Editing a minibinder against general stress protein 16U

This site on the bacterial general stress protein 16U sets aromatic and aliphatic side chains among acidic and amide groups. A binder has to cover the nonpolar surface while leaving the neighboring polar groups with either a partner or access to water. The starting design was a helical minibinder of 69 residues. All structures and binding outcomes described here were computed, and none was measured.

Target sequence: MAINLNKGDRFDLSKGLSKVGVGLGWEPNEGESQFDFDLDASAFMVGANKKLPQDEFFVFYNNQKSPDGAVESSGDDRTGGSSDGDDETLTVDLSKVDRRVEEIIFTVTIHDSEKHKQNFGQVRDSFIRIYNALTGEEIAKYELNEDFSVETAIEFGRLYRNGGQWKFEAMGIGYRGGLQFFVNKYA

Starting binder sequence: MSERDRMDAARLFVVARYLGDEERFEAVTEKYGMSEEEAEEFLEENEGLIELMARNELKREAEREERRR

In the starting model, binder helix 4 laid L49, L52 and M53 over a patch around target F58 and F60, while binder R55 and K59 paired with target D55 and E56. On helix 1, binder E3 met target D112, and binder R4 reached a cluster of aspartates.

The first step made the edit E47P near the start of helix 4, where the glutamate only grazed target Q180. The variant was predicted to be on par with the starting design, which was retained. Proline also grazed Q180, and binder R6 came near the like charge of target K115. Proline is often tolerated in a helix's first turn, which may explain the lack of a penalty.

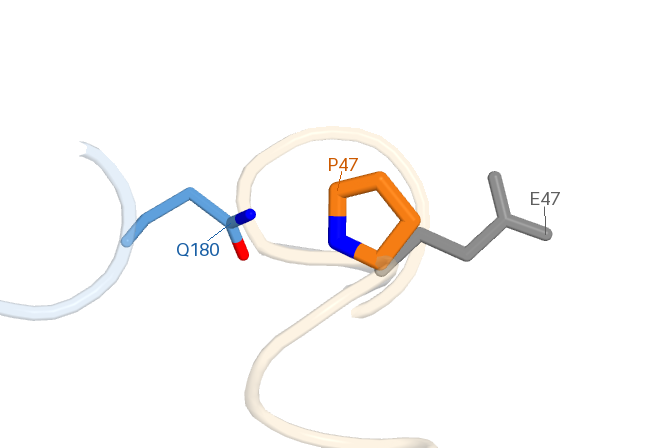
Binder edit E47P beside target Q180, with the old side chain in gray, the new one in orange and the target in blue. Here and below, any dashes link polar atoms that lie close in one sampled model; a bond that most other predictions lack is treated as absent in the text.

The second step tried R60I farther along helix 4, where the arginine lightly touched target N62 and N63. When modelled, the edit hurt binding severely. The binder could not be placed reliably, so no new contacts could be read. A branched hydrocarbon may be a poor neighbor for two amides.

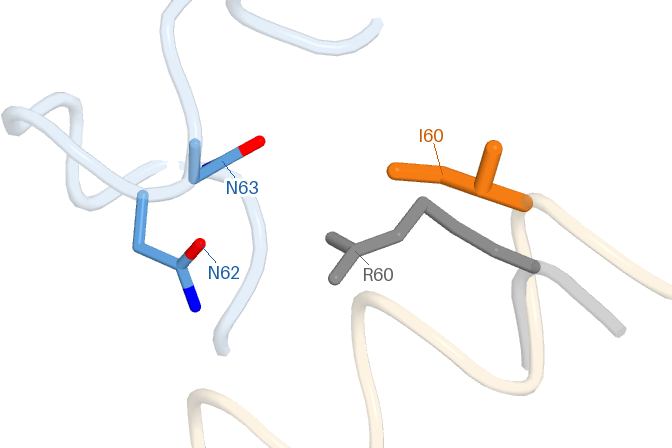
Binder edit R60I with target N62 and N63.

The third step, R60M, put a flexible, unbranched side chain in place of the same arginine near target N62 and N63. The target was predicted to find this variant a far looser partner. Again no dependable pose emerged, suggesting that length and flexibility alone could not replace arginine.

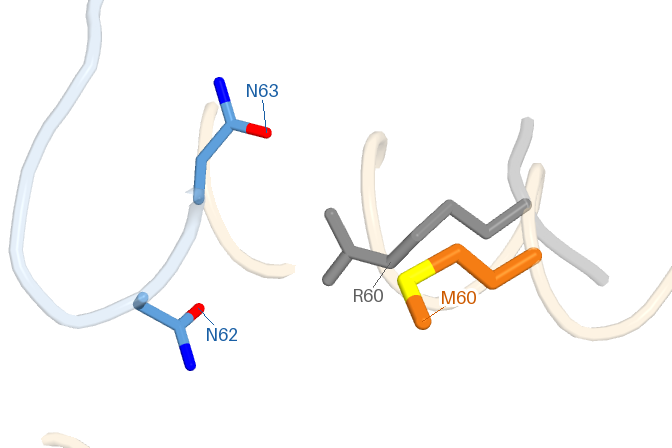
Binder edit R60M with target N62 and N63.

The fourth step combined N56T and R60H. Binder N56 had brushed target D55, E56 and N63, one helical turn from R60. The pair was expected to weaken binding greatly. Neither new residue kept a steady contact, perhaps for lack of reach, although the loss could not be divided between them.

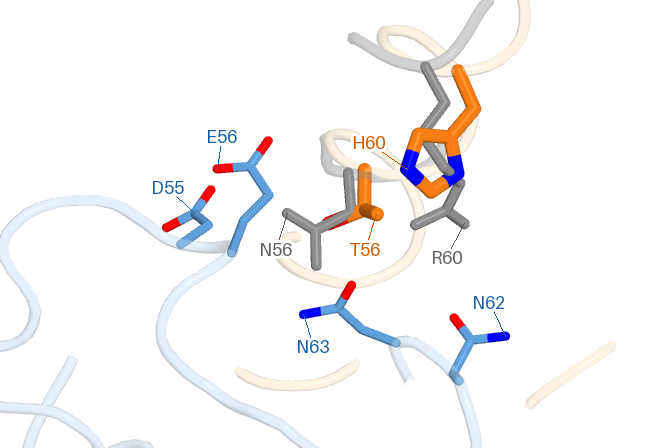
Binder edits N56T and R60H with target D55, E56, N62 and N63.

The fifth step, R60Q, offered target N62 and N63 an amide in place of arginine. The modelled interaction lost much of its strength against the starting design, and its geometry was uncertain. Glutamine can donate hydrogen bonds, so arginine's charge or longer reach probably mattered too.

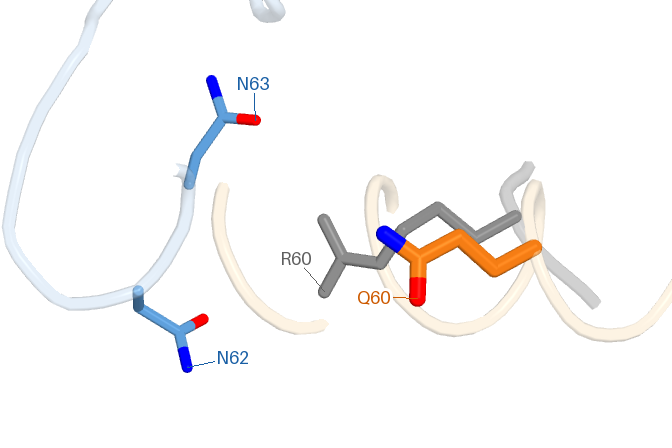
Binder edit R60Q with target N62 and N63.

The sixth step made R4K on helix 1. The arginine had formed salt bridges with target D40 and D76, rested against Y61 and H111, and lain near the positive R78. Predicted binding stayed about level, and the edit was not kept. Lysine paired with target D38, D40 and D77 and still lay against H111, while binder R6 gained a salt bridge to target D112. The acidic cluster apparently accepted either cation.

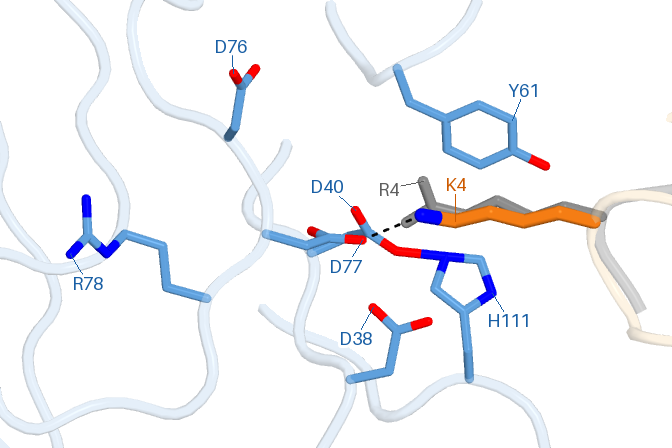
Binder edit R4K with target D38, D40, Y61, D76, D77, R78 and H111.

The seventh step, R55H, replaced the helix 4 arginine that paired with target D55. In the calculation, this hurt binding badly, and no trustworthy placement was found. Histidine is shorter and mostly uncharged at neutral pH, so it probably could not sustain the salt bridge.

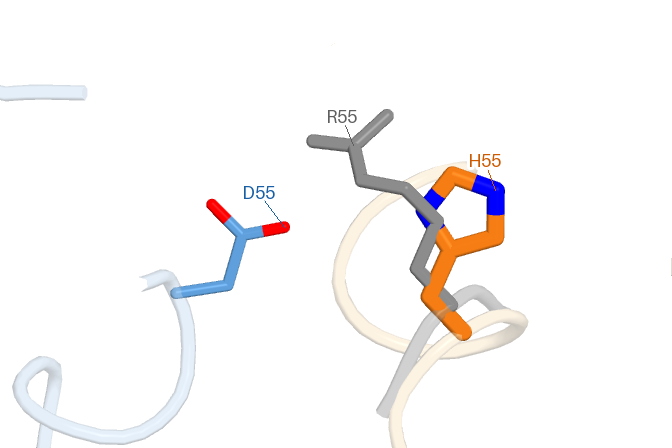
Binder edit R55H with target D55.

The eighth step joined S2D and E3L. Binder S2 had skimmed target H111 and D112, while E3 lay against D112 and hydrogen bonded to its backbone despite their like charges. With these edits the binder was predicted to be a much looser partner. No reliable pose was available to explain the loss, and neither edit could be blamed alone.

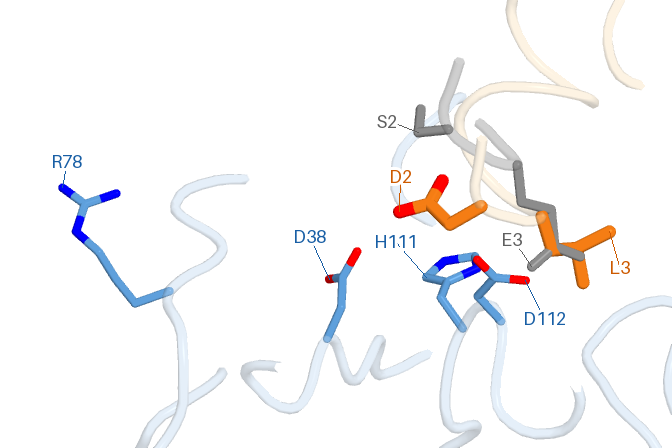
Binder edits S2D and E3L with target D38, R78, H111 and D112.

The ninth step paired L52A with R60M. Binder L52 had rested on target D55, F58 and F60, and R60 had lain by N62 and N63. The edits were expected to weaken binding sharply, and the complex had no well-defined arrangement. Alanine would cover less of the aromatic patch, but R60M had fared very poorly alone, so the cost of L52A remained unknown.

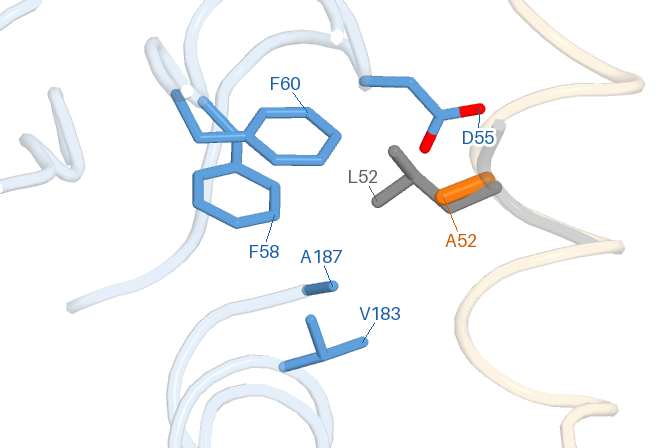
Binder edit L52A, laid onto the earlier design's pose, with target D55, F58, F60, V183 and A187.

The tenth step combined R4Y, at the arginine facing the target's aspartate cluster, with G48L, at a helix 4 glycine whose backbone hydrogen bonded to target Q180. The computed interaction was far weaker than that of the starting design, still the best design so far. The pose was unresolved, and lost charge at position 4 or crowding at position 48 could each have contributed.

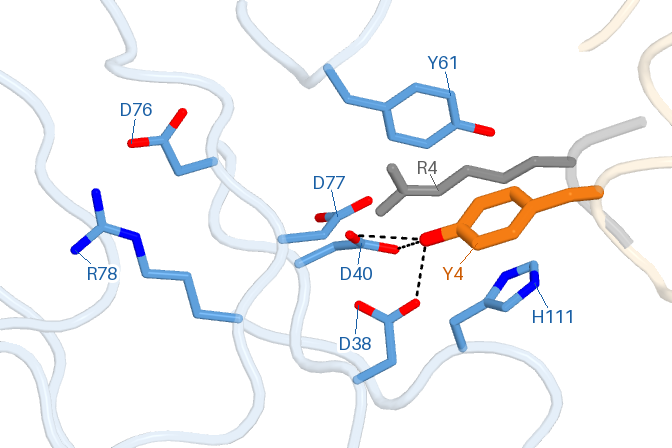
Binder edit R4Y with target D38, D40, Y61, D76, D77, R78 and H111.

The eleventh step made E47P and G48A together, changing the glutamate that grazed target Q180 and the glycine bonded to it. The binder was predicted to be tighter, and both edits were carried forward. The contacts with Q180 persisted, while binder L49 and L52 ceased to rest on target F60, so the contacts did not explain the gain. Since E47P alone had been neutral, G48A probably contributed, by itself or with the proline. Alanine favors a helix more than glycine does and may have steadied the start of helix 4.

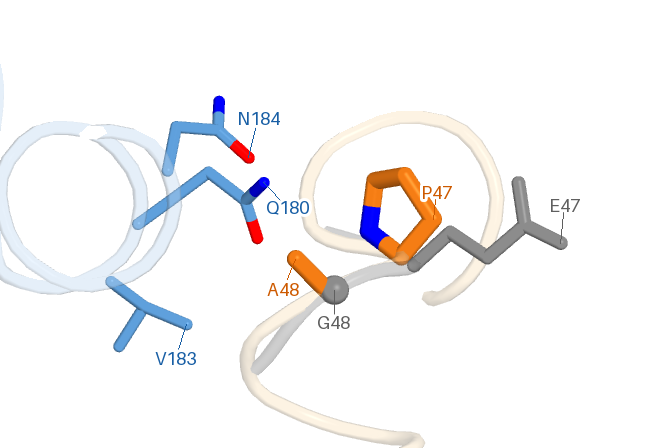
Binder edits E47P and G48A with target Q180, V183 and N184.

The twelfth step tried L52I, at a leucine now lying against target D55 and F58. The edit hurt predicted binding and was dropped. Isoleucine touched the same residues, but binder L49 traded its packing against target Q180 for F60. Branching closer to the backbone may have altered how the helix sat.

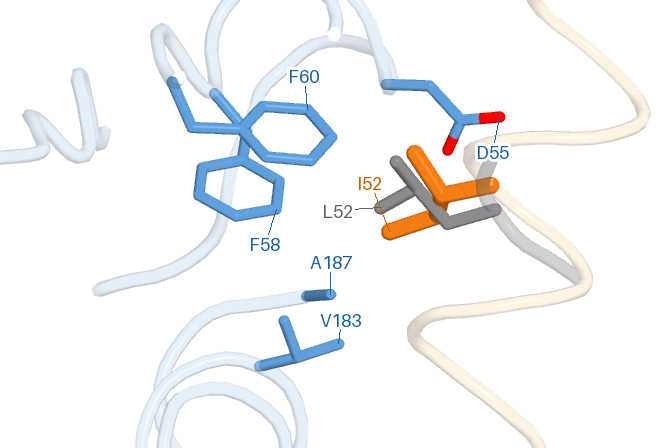
Binder edit L52I with target D55, F58, F60, V183 and A187.

The thirteenth step combined E45A on helix 3 with N56Y. Binder E45 had made glancing contact with target Q180, and N56 with D55, E56 and N63. The target was expected to find this a far looser partner than the best design so far. Yet alanine still skimmed Q180, and tyrosine lay against E56 and N63 with a hydrogen bond to the latter. These contacts did not account for the loss, and neither edit was tested alone.

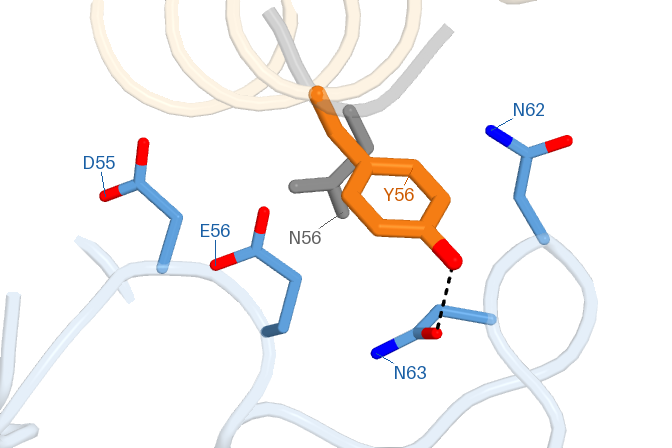
Binder edit N56Y with target D55, E56, N62 and N63.

The fourteenth step made R6E and R60Y. Binder R6, on helix 1, had brushed target D112, as R60 had N62 and N63. The pair was expected to weaken binding and was set aside. The glutamate just reached target K115, and the tyrosine held no lasting contact. This fitted the earlier losses on replacing R60, although the charge reversal might also have mattered.

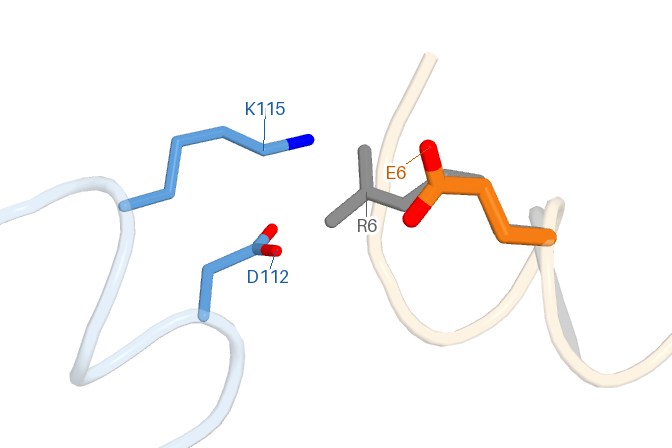
Binder edit R6E with target D112 and K115.

The fifteenth step combined P47Q, at the proline grazing target Q180, with R55E, at the arginine paired with target D55. The modelled interaction lost a great deal of strength. Glutamine still grazed Q180, but the glutamate now faced a like charge in D55. Binder L49 and L52 regained target F60, L49 stopped packing against Q180, and the backbone of binder M1 hydrogen bonded to target K115. Repulsion in place of a salt bridge was the likeliest cause, consistent with R55H, though it was not isolated.

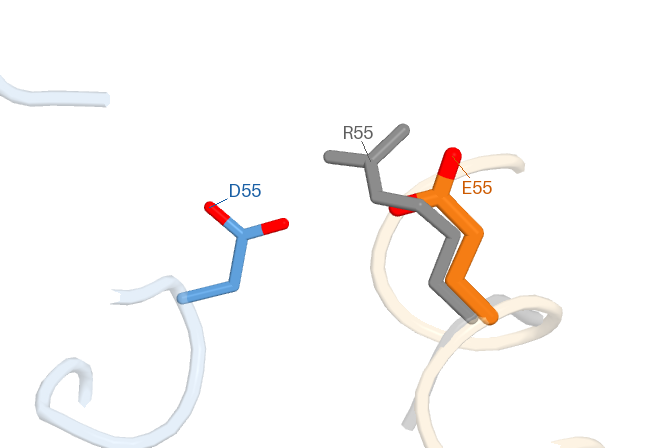
Binder edit R55E with target D55.

The sixteenth step made T29S on helix 2, where threonine had no persistent contact with the target. The variant was predicted to be on par with the best design so far and was not adopted. Serine made no steady contact either, presumably leaving the interface undisturbed.

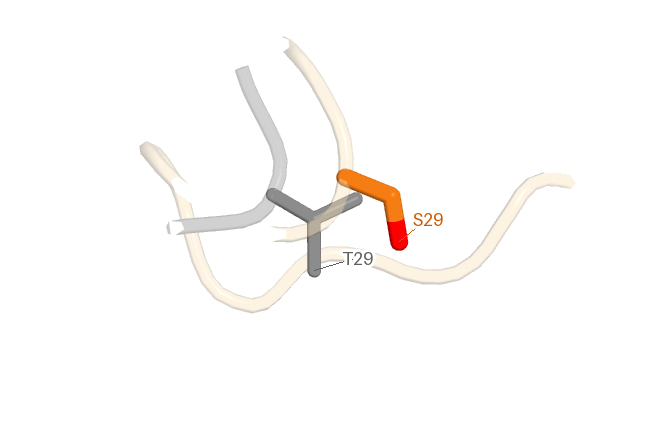
Binder edit T29S, with no target residue near enough to draw.

The seventeenth step, N56I, returned to the asparagine that lightly touched target D55, E56 and N63. When evaluated, the edit helped predicted binding and was carried forward. Isoleucine settled against D55 and E56. Binder R60 now hydrogen bonded to the backbone of target N62, and binder D8 gained packing and a hydrogen bond with target Y61. Acidic side chains have nonpolar stems, and isoleucine may have covered these well enough to seat both helices better.

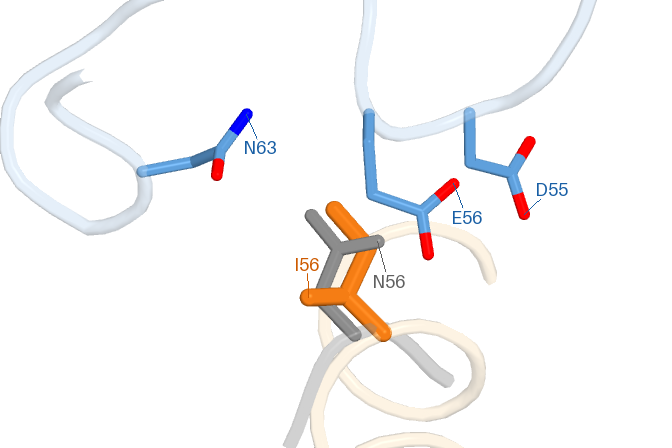
Binder edit N56I with target D55, E56 and N63.

The eighteenth step, E40D, shortened a helix 3 glutamate that had no regular contact with the target. The binder was predicted to be an essentially unchanged partner, and the edit was not kept. Aspartate preserved the charge and also stayed off the interface, which probably explained the result.

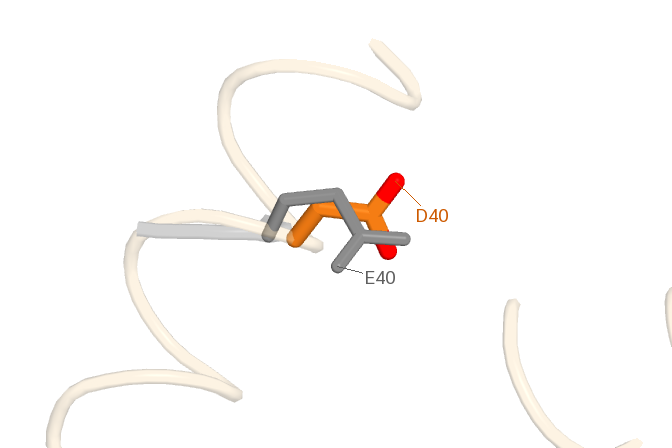
Binder edit E40D, with no target residue near enough to draw.

The best design overall carried E47P, G48A and N56I. It was predicted to bind far better than the starting design, and its interface was modelled with confidence.

Final binder sequence: MSERDRMDAARLFVVARYLGDEERFEAVTEKYGMSEEEAEEFLEENPALIELMARIELKREAEREERRR

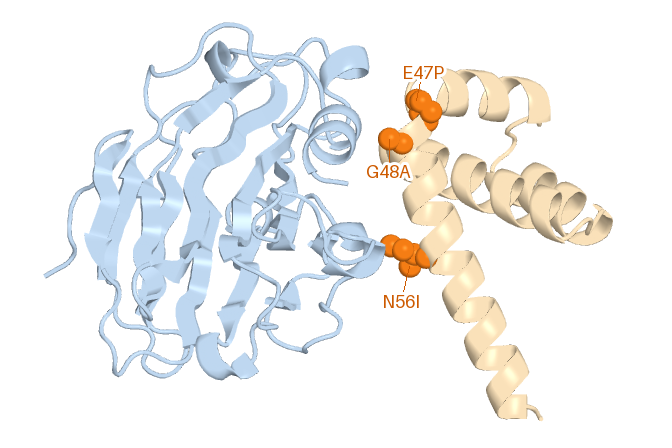
The final complex, with the target in pale blue, the binder in pale orange and the side chains changed by E47P, G48A and N56I as orange spheres.

Taken together, the predictions favored a binder with a nonpolar stripe along helix 4. Binder L49 lay on target L179 and Q180, L52 on D55, F58 and V183, M53 on F60 and N62, and I56 on D55 and E56. Leucine was preferred to isoleucine at position 52, and isoleucine to asparagine at 56. Alanine at 48, following proline at 47, suited the turn whose backbone met target Q180. Positive side chains bordered the stripe, with binder R55 and K59 pairing with target D55 and E56, and binder R60 reaching target N62. On helix 1, either arginine or lysine at position 4 served the aspartate cluster, while binder E3 held target D112, and binder M7 and D8 met target Y61.

The predictions disfavored every variant that replaced binder R55 or R60, even though R60 had at first seemed marginal. They also disfavored variants with tyrosine at 4 or 56, leucine at 48, or S2D with E3L, although those warnings came only from paired edits.